# Minibinder mutations against a bacterial SIMPL domain-containing protein

The target is a SIMPL domain-containing protein from bacteria.

Target sequence: MNSLPGFLSAAIAGALLWSNLGPIQPATSSPGSISVTGEAEVRVVPDEVLITLGVETSHRELTVAVRRNDQRTAEVIRMASAHGIQSKDIQTDYISIEPSYEDYYADPPIITGYVVRKSVVITLRDTSKFEKLLTALSEAGITNVHGVQFRTTELRKYRDQARALATKAALEKARDMAGVLDLNVGPPTSIAEDHMGWWSWYGYGWWGARGQQMTQNVVVSVEDVPIDPDSTFAPGQISVTARVSITFQMSG

Starting binder: DNSIFIDMGLFKFLKREAERLIKKGATVKEFIDSFNRLAERVDDEELKKQVKFFKDVFLKKLKKAQ

This is the structural model for those sequences.
């Protein structure tokens, strides 16, 4: 079915249309090419936990709300220090102050109190102490932890490994496909890395189910983690992934 | 951003349940089954993830007590 592009103008007469379509040079054919995507996952045991929490206080008087916030923040910092967390691993954000209104639409609005919020970010470098730290935060009256992120201090190293494995997986796919057609894979003409968002979770099996929705992937564990219901360690492995799209020339 | 929200009320509940099971001398299987049932009763997907997350955390504590 040879359809011409729909850019033909109805104002052009049919005879003029044929003369304008003289010998059409087909687009210059390039050598055959094969485009593939390789994916790889490197599973690592995290060596850090980043914990983001909010310290919230409220009171009718701003100075009281701020003072209480400072007191609660100091308690959180003291408790973190008691669990071996150094001051360089505790960061506080700016104080956020929001007035509370009896009638927001009054003219002028009537302020009845203040809510003071401060974010505290704790870096826990001994992941085995995570549950103890959460318990201590709960006892200090923290109601919400806004984020817990398990990560590795060697992320670049594992990303480089994942990229290499993804690239190898792409090449193997290209060779397999070309081989069915009795062709050979030539040099790559383009390589692009897709930046994937990934979610780190404590628990390695959960992430693997997502990978089954895609092409065959290479999965490598950097450390052997026993899959044994009797294990005393409930390992959180984070997935460092890479996805690489490569176009190869074909030859043969 | 790859971060996990933690509801500290749910954390306290799950911690209490884990400690109860440990005090009873629950097996690993009984512990996992109990937390899986708790996860099934939660409709919110984020809270369900939290139950599963703490199942793994507290399982370590159970195994250490045995």
């Amino acid at each position: 079915m040879n359809s011409l592009p729909g850019f033909l103008s109805a104002a052009i007469a049919g005879a003029l249309l044929w003369s304008n379509l003289g010998p059409i040079q087909p687009a210059t054919s390039s050598p055959g090419s094969i485009s593939v995507t390789g994916e790889a996952e490197v599973r690592v045991v995290p060596d850090e936990v980043l914990i983001t929490l909010g310290v919230e206080t409220s009171h009718r008087e701003l100075t009281v709300a701020v003072r209480r916030n400072d007191q609660r923040t100091a308690e959180v910092i003291r408790m973190a220090s008691a669990h071996g967390i150094q001051s360089k691993d505790i960061q506080t954000d700016y104080i956020s102050i929001e007035p509370s209104y009896e009638d927001y639409y009054a003219d002028p609005p009537i302020i009845t109190g203040y809510v003071v919020r401060k974010s505290v970010v704790i870096t826990l470098r001994d992941t085995s102490k995570f549950e103890k730290l959460l318990t201590a935060l709960s006892e200090a009256g923290i109601t919400n932890v806004h984020g817990v992120q398990f990560r590795t201090t060697e992320l670049r190293k594992y990303r480089d490994q994942a990229r290499a494995l993804a690239t190898k997986a792409a090449l193997e796919k290209a060779r397999d496909m070309a081989g069915v057609l009795d062709l050979n894979v030539g040099p790559p003409t383009s390589i692009a890395e897709d930046h994937m968002g990934w979610w780190s979770w404590y628990g390695y099996g959960w992430w693997g189910a997502r990978g089954q929705q895609m092409t065959q992937n290479v999965v490598v564990s950097v450390e052997d983690v026993p899959i044994d219901p009797d294990s005393t360690f409930a390992p959180g492995q984070i997935s460092v992934t890479a996805r690489v799209s490569i176009t190869f020339q074909m030859s043969g | 951003d790859n971060s996990i929200f933690i509801d500290m009320g749910l954390f306290k509940f799950l911690k209490r349940e884990a400690e109860r099971l440990i005090k009873k001398g629950a097996t690993v299987k009984e512990f996992i089954d109990s937390f899986n049932r708790l996860a099934e009763r939660v409709d919110d997907e984020e809270l369900k993830k939290q139950v599963k997350f703490f199942k793994d955390v507290f399982l370590k504590k159970l195994k250490k007590a045995q």

Every structure and outcome here is a computed estimate, presumably reasonable but never measured.

## The target's strand edge and the binder's third helix

The first candidate, with histidine in place of the binder's Phe5 and tryptophan in place of its Gln50, underperforms the starting design in silico. Phe5, in the opening loop, rests against target Asn144, while Gln50 in helix 3 has no consistent partner. The mutant cannot be placed reliably on the target, and neither mutation can be blamed alone.

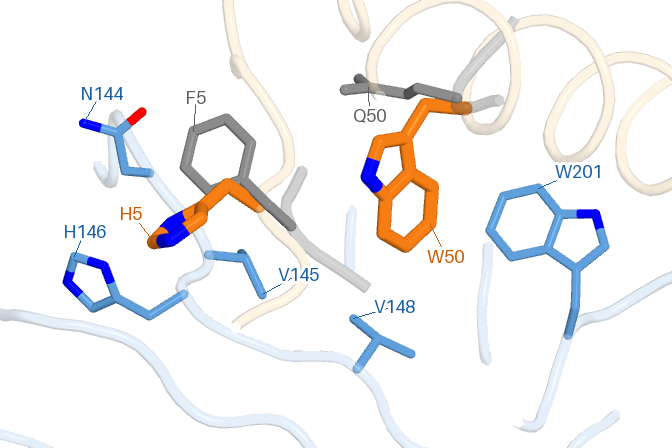
Histidine in place of Phe5 and tryptophan in place of Gln50, overlaid on the earlier pose near target Asn144 and Trp201, with old side chains gray, new ones orange and target residues blue. In every panel, a dashed line is a polar contact in that particular model; only those that persist from model to model count as bonds in the text.

Proline in place of binder Asp56 scores level with the starting design, which remains the incumbent. The aspartate, in helix 3, makes no lasting contact. Proline meets target Pro235 and the binder shifts, for no net benefit.

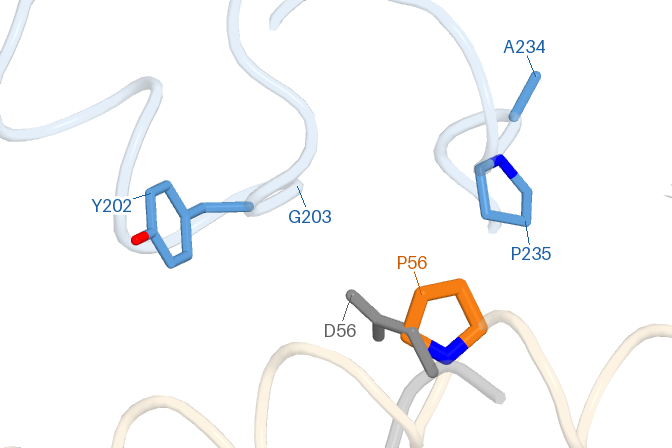
Proline in place of Asp56, near target Tyr202 and Pro235.

Arginine in place of binder Met8 is expected to hurt. From helix 1, methionine lies against target Leu137, Ser138 and Ile142 through Val145, forming a backbone hydrogen bond with Thr143. With arginine no dependable pose emerges, plausibly because this partly hydrophobic site accommodates a charge poorly.

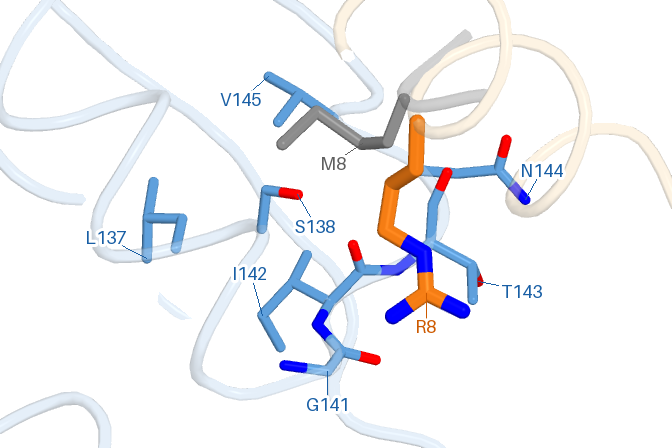
Arginine in place of Met8, overlaid on the earlier pose near target Leu137, Ile142 and Val145.

Alanine in place of binder Lys63 makes no appreciable predicted difference. The lysine, late in helix 3, only grazes target Thr232, so shortening it probably costs little. Elsewhere, target Glu131 gains a salt bridge with binder Lys15, but loses binder Val57 and comes near the like charge of binder Glu19.

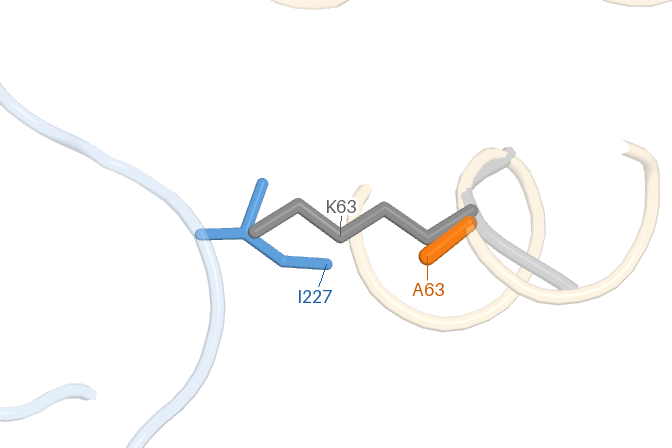
Alanine in place of Lys63 near target Ile227, with the old binder overlaid on the new pose.

With proline in place of binder Phe5, the candidate comes out ahead in the prediction and becomes the incumbent. Packing against target Asn144 gives way to light contact with Val145, His146 and Gly147 on the same strand. Proline restricts the backbone and may hold the loop in a shape suited to pairing with that strand. Binder Lys49 and Asp56 also reach target Trp207 and Pro235, respectively.

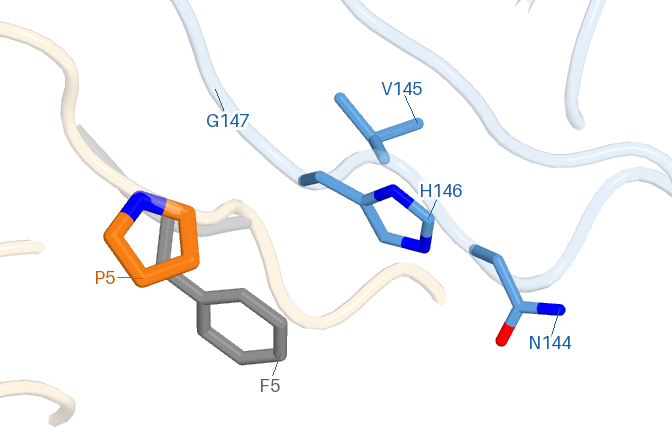
Proline in place of Phe5, beside target Asn144 through Gly147.

## The binder's second and third helices and the target's helices

Methionine in place of binder Phe35 has a negative predicted effect. Neither side chain engages the target from this helix 2 position, so contacts do not explain the result. Losing the ring may disturb the binder's own packing.

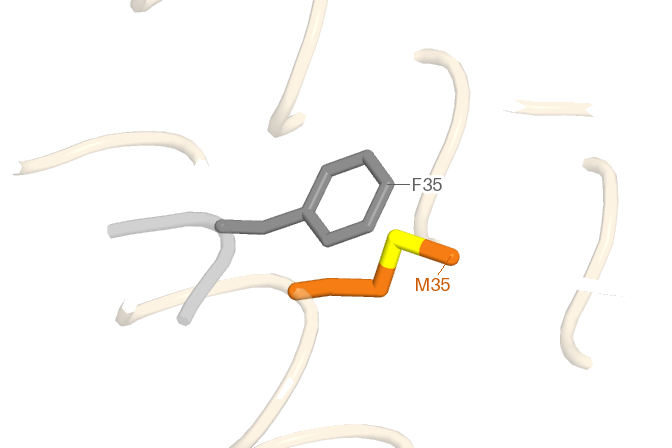
Methionine in place of Phe35, with no target residue close enough to show.

Leucine in place of binder Lys52 leaves the prediction essentially unchanged. The lysine, in helix 3, leans on target Trp206, whereas leucine finds no regular partner. That contact appears dispensable in this design.

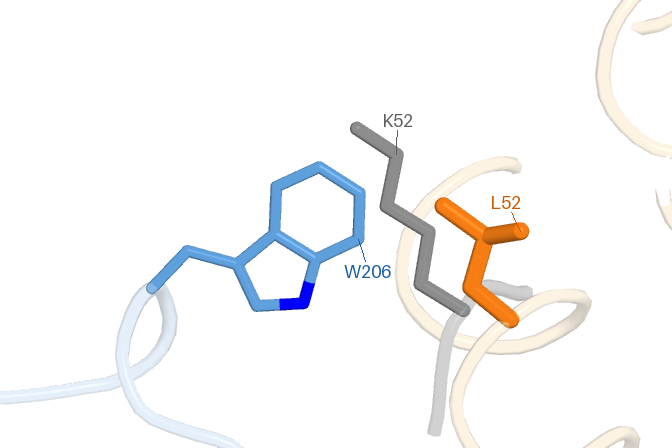
Leucine in place of Lys52, near target Trp206.

Leucine in place of binder Phe54 outperforms the incumbent in silico and is carried forward. This helix 3 position now only brushes target Leu134, where the ring had packed. Binder Ile6 moves from target Val145 to Leu134, while binder Met8 trades target Leu134 for Ile142 and a backbone hydrogen bond with Thr143. The smaller side chain may let its neighbours settle more comfortably.

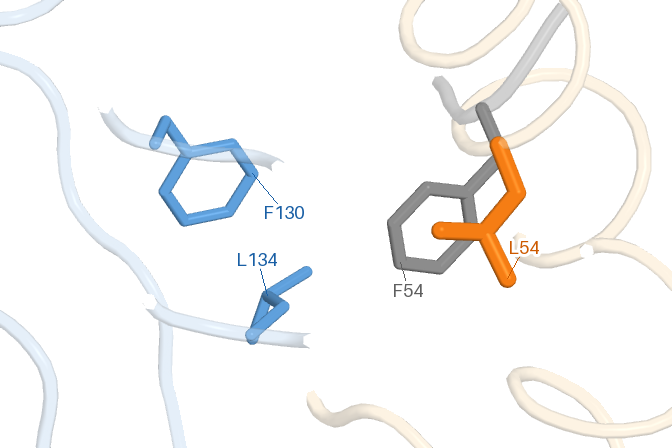
Leucine in place of Phe54, near target Phe130 and Leu134.

## Around target Thr143 and Pro235

Leucine in place of binder Met8 roughly ties with the incumbent and is not kept. It still touches target Ile142 through Val145, but gives up Leu137, Ser138 and the backbone bond to Thr143. Binder Ile6 returns from target Leu134 to Val145. A shorter hydrophobic side chain seems sufficient here.

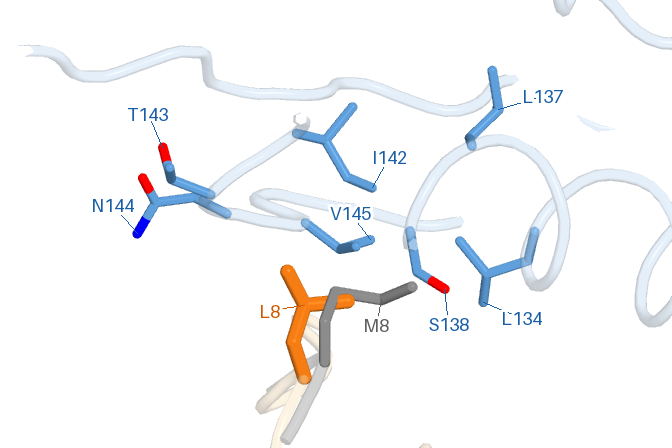
Leucine in place of Met8, near target Leu137, Ile142 and Val145.

Tried on the current incumbent, proline in place of binder Asp56 is again neutral in the prediction. Glancing contacts with target Tyr202 and Phe233 give way to packing against Pro235. As the binder shifts, its Phe53 and Lys61 reach target Val148 and Glu131, respectively, but its Met8 loses target Ile142 and the Thr143 bond. These changes may cancel out.

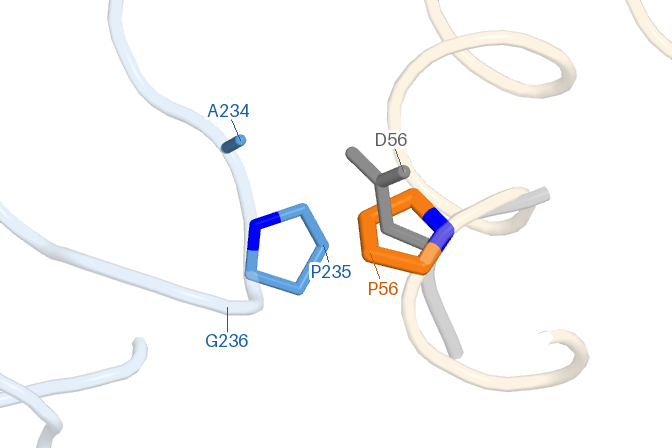
Proline in place of Asp56 near target Pro235, with the old binder overlaid on the new pose.

Asparagine in place of binder Asp7 is expected neither to help nor to hurt. Both loop residues merely skim target Thr143 and Asn144, suggesting that the negative charge matters little.

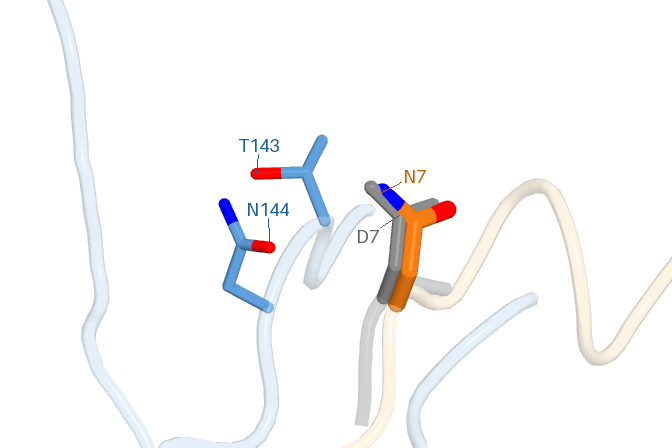
Asparagine in place of Asp7, beside target Thr143 and Asn144.

The next candidate combines leucine in place of binder Met8 with lysine in place of Gly9, and it scores above the incumbent and replaces it. Leu8 contacts target Ile142 through Val145, just as it did alone. Binder Gly9 lightly touched target Thr143, while the lysine has no stable partner. Since leucine alone was neutral on the same background, lysine appears to contribute, at least alongside it. Contacts do not show how, though replacing a flexible glycine could steady helix 1.

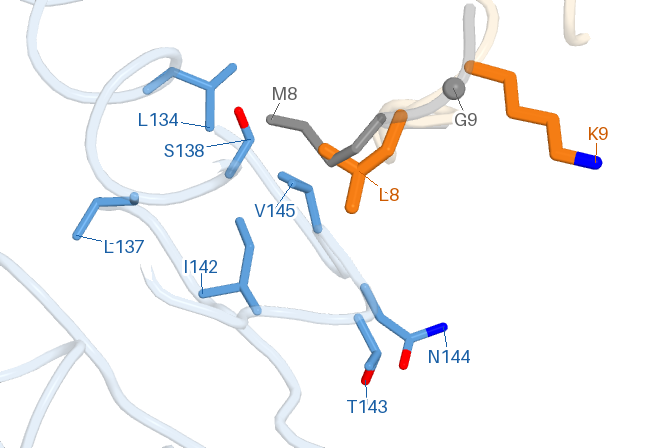
Leucine in place of Met8 and lysine in place of Gly9, near target Ile142 through Val145.

## The target surface around Tyr202 and Trp206

Methionine in place of binder Lys55 scores on a par with the incumbent and is set aside. Neither residue holds a contact from this helix 3 position. Binder Lys52 picks up target Trp207, without evident benefit.

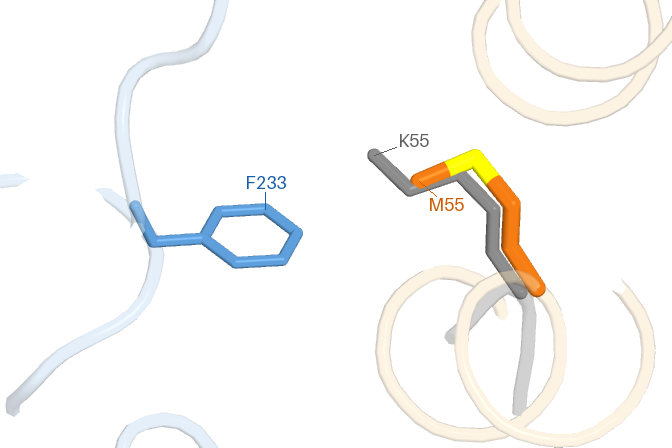
Methionine in place of Lys55, near target Phe233.

For tyrosine in place of binder Pro5 together with proline in place of Asp56, the predicted effect is strongly negative. Tyrosine presses against target Val145 and His146, which proline touched only lightly. Binder position 56 keeps target Pro235 but loses its packing and hydrogen bond with Tyr202. The pose changes, and binder Phe53 leaves target Phe130. A less constrained opening loop may be costly, but this pair does not separate the two mutations.

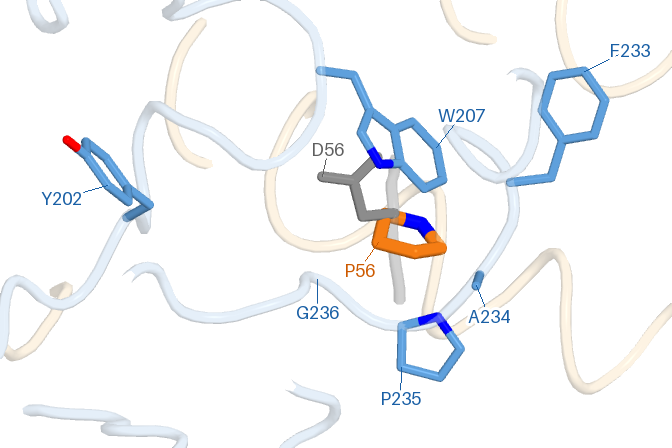
Proline in place of Asp56, near target Tyr202, Trp207 and Pro235.

Methionine in place of binder Lys55 together with proline in place of Asp56 is expected to help, and both mutations are kept. In a shifted pose, the previously unengaged position 55 lies against target Trp206. Binder Pro56 gives up the aspartate's bond to target Tyr202 and nestles against Trp206, Pro235 and Gly236. Binder Ser3 also gains a hydrogen bond to the backbone of target Val148, and binder Phe11 and Lys15 meet target Glu131.

Each mutation was neutral alone, although proline was tried singly only on earlier incumbents. The two nonpolar residues may work together to cover the tryptophan and the nearby target loop.

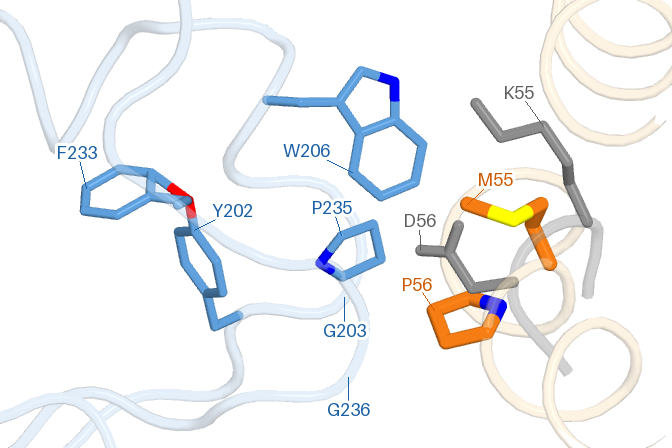
Methionine in place of Lys55 and proline in place of Asp56, near target Trp206, Pro235 and Gly236.

Leucine in place of binder Asn36 comes out even in the prediction, so the incumbent stands. From helix 2, asparagine just reaches target Trp207, whereas leucine rests on both Trp206 and Trp207. Extra hydrophobic contact here brings no clear advantage.

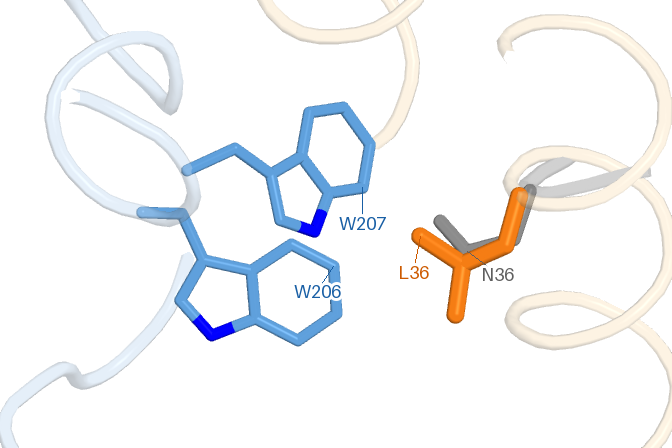
Leucine in place of Asn36, beside target Trp206 and Trp207.

## The site between the target's helix and strand

Restoring methionine in place of binder Leu8 scores below the incumbent. Methionine reaches target Leu134 and Ser138 and recovers the backbone bond with Thr143, but lacks leucine's contact with Ile142. Farther away, binder Ser3 loses its bond to target Val148, and binder Pro56 and Val57 part from target Gly236 and Phe150, respectively. The two side chains were interchangeable earlier, so the preference for leucine probably depends on the surrounding mutations and pose.

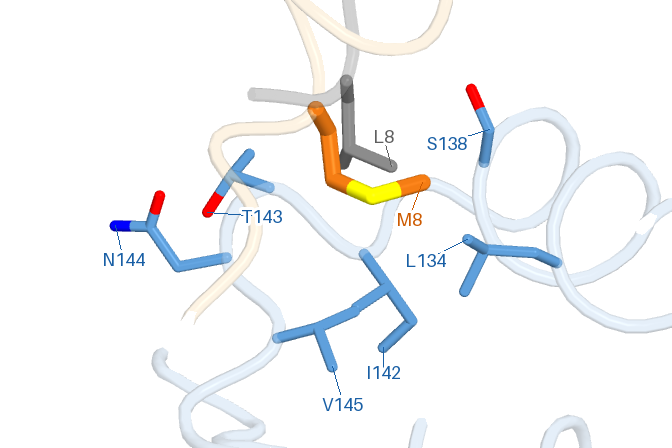
Methionine in place of Leu8, near target Leu134, Ser138 and Thr143.

## The whole interface

The best design carries the mutations to Pro5, Leu8, Lys9, Leu54, Met55 and Pro56. It comes out far ahead of the starting binder in the prediction, with a confidently modelled interface.

Final binder: DNSIPIDLKLFKFLKREAERLIKKGATVKEFIDSFNRLAERVDDEELKKQVKFLMPVFLKKLKKAQ

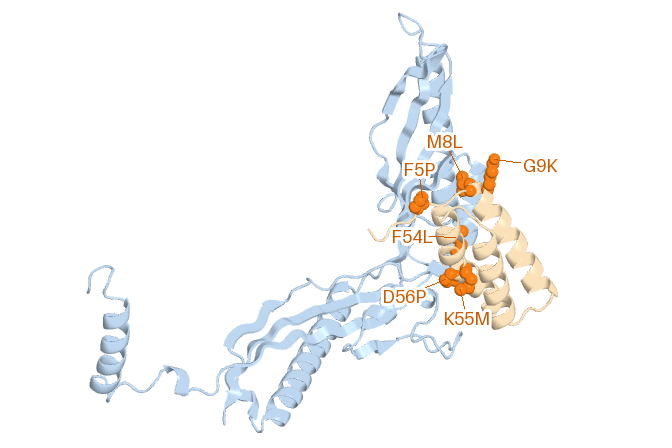
The final complex, with the target pale blue, the binder pale orange and the mutated side chains as orange spheres.

The predictions favor a binder whose opening loop pairs with the target's strand. The backbones of binder Ile4 and Ile6 hydrogen-bond to target Val148 and Val145, respectively, with proline between them and a further bond from binder Ser3. Binder position 8 suits a hydrophobic residue against target Ile142 and Val145, preferably leucine in the final setting, followed by lysine rather than glycine.

Hydrophobic side chains cover the neighbouring surface: binder Phe11 sits on target Leu134, and binder Phe53 and Val57 on target Phe150, with leucine preferred to phenylalanine at binder position 54. Positive charges at binder Lys15 and Lys61 form salt bridges with target Glu131. Around target Trp206 and Pro235, the predictions favor binder Met55 and Pro56 as a nonpolar pair.

They disfavor arginine at binder position 8, methionine at 35, and the pairings of histidine at 5 with tryptophan at 50 and of tyrosine at 5 with proline at 56. A new local contact is not enough to earn a better prediction, so each mutation is best judged across the whole interface.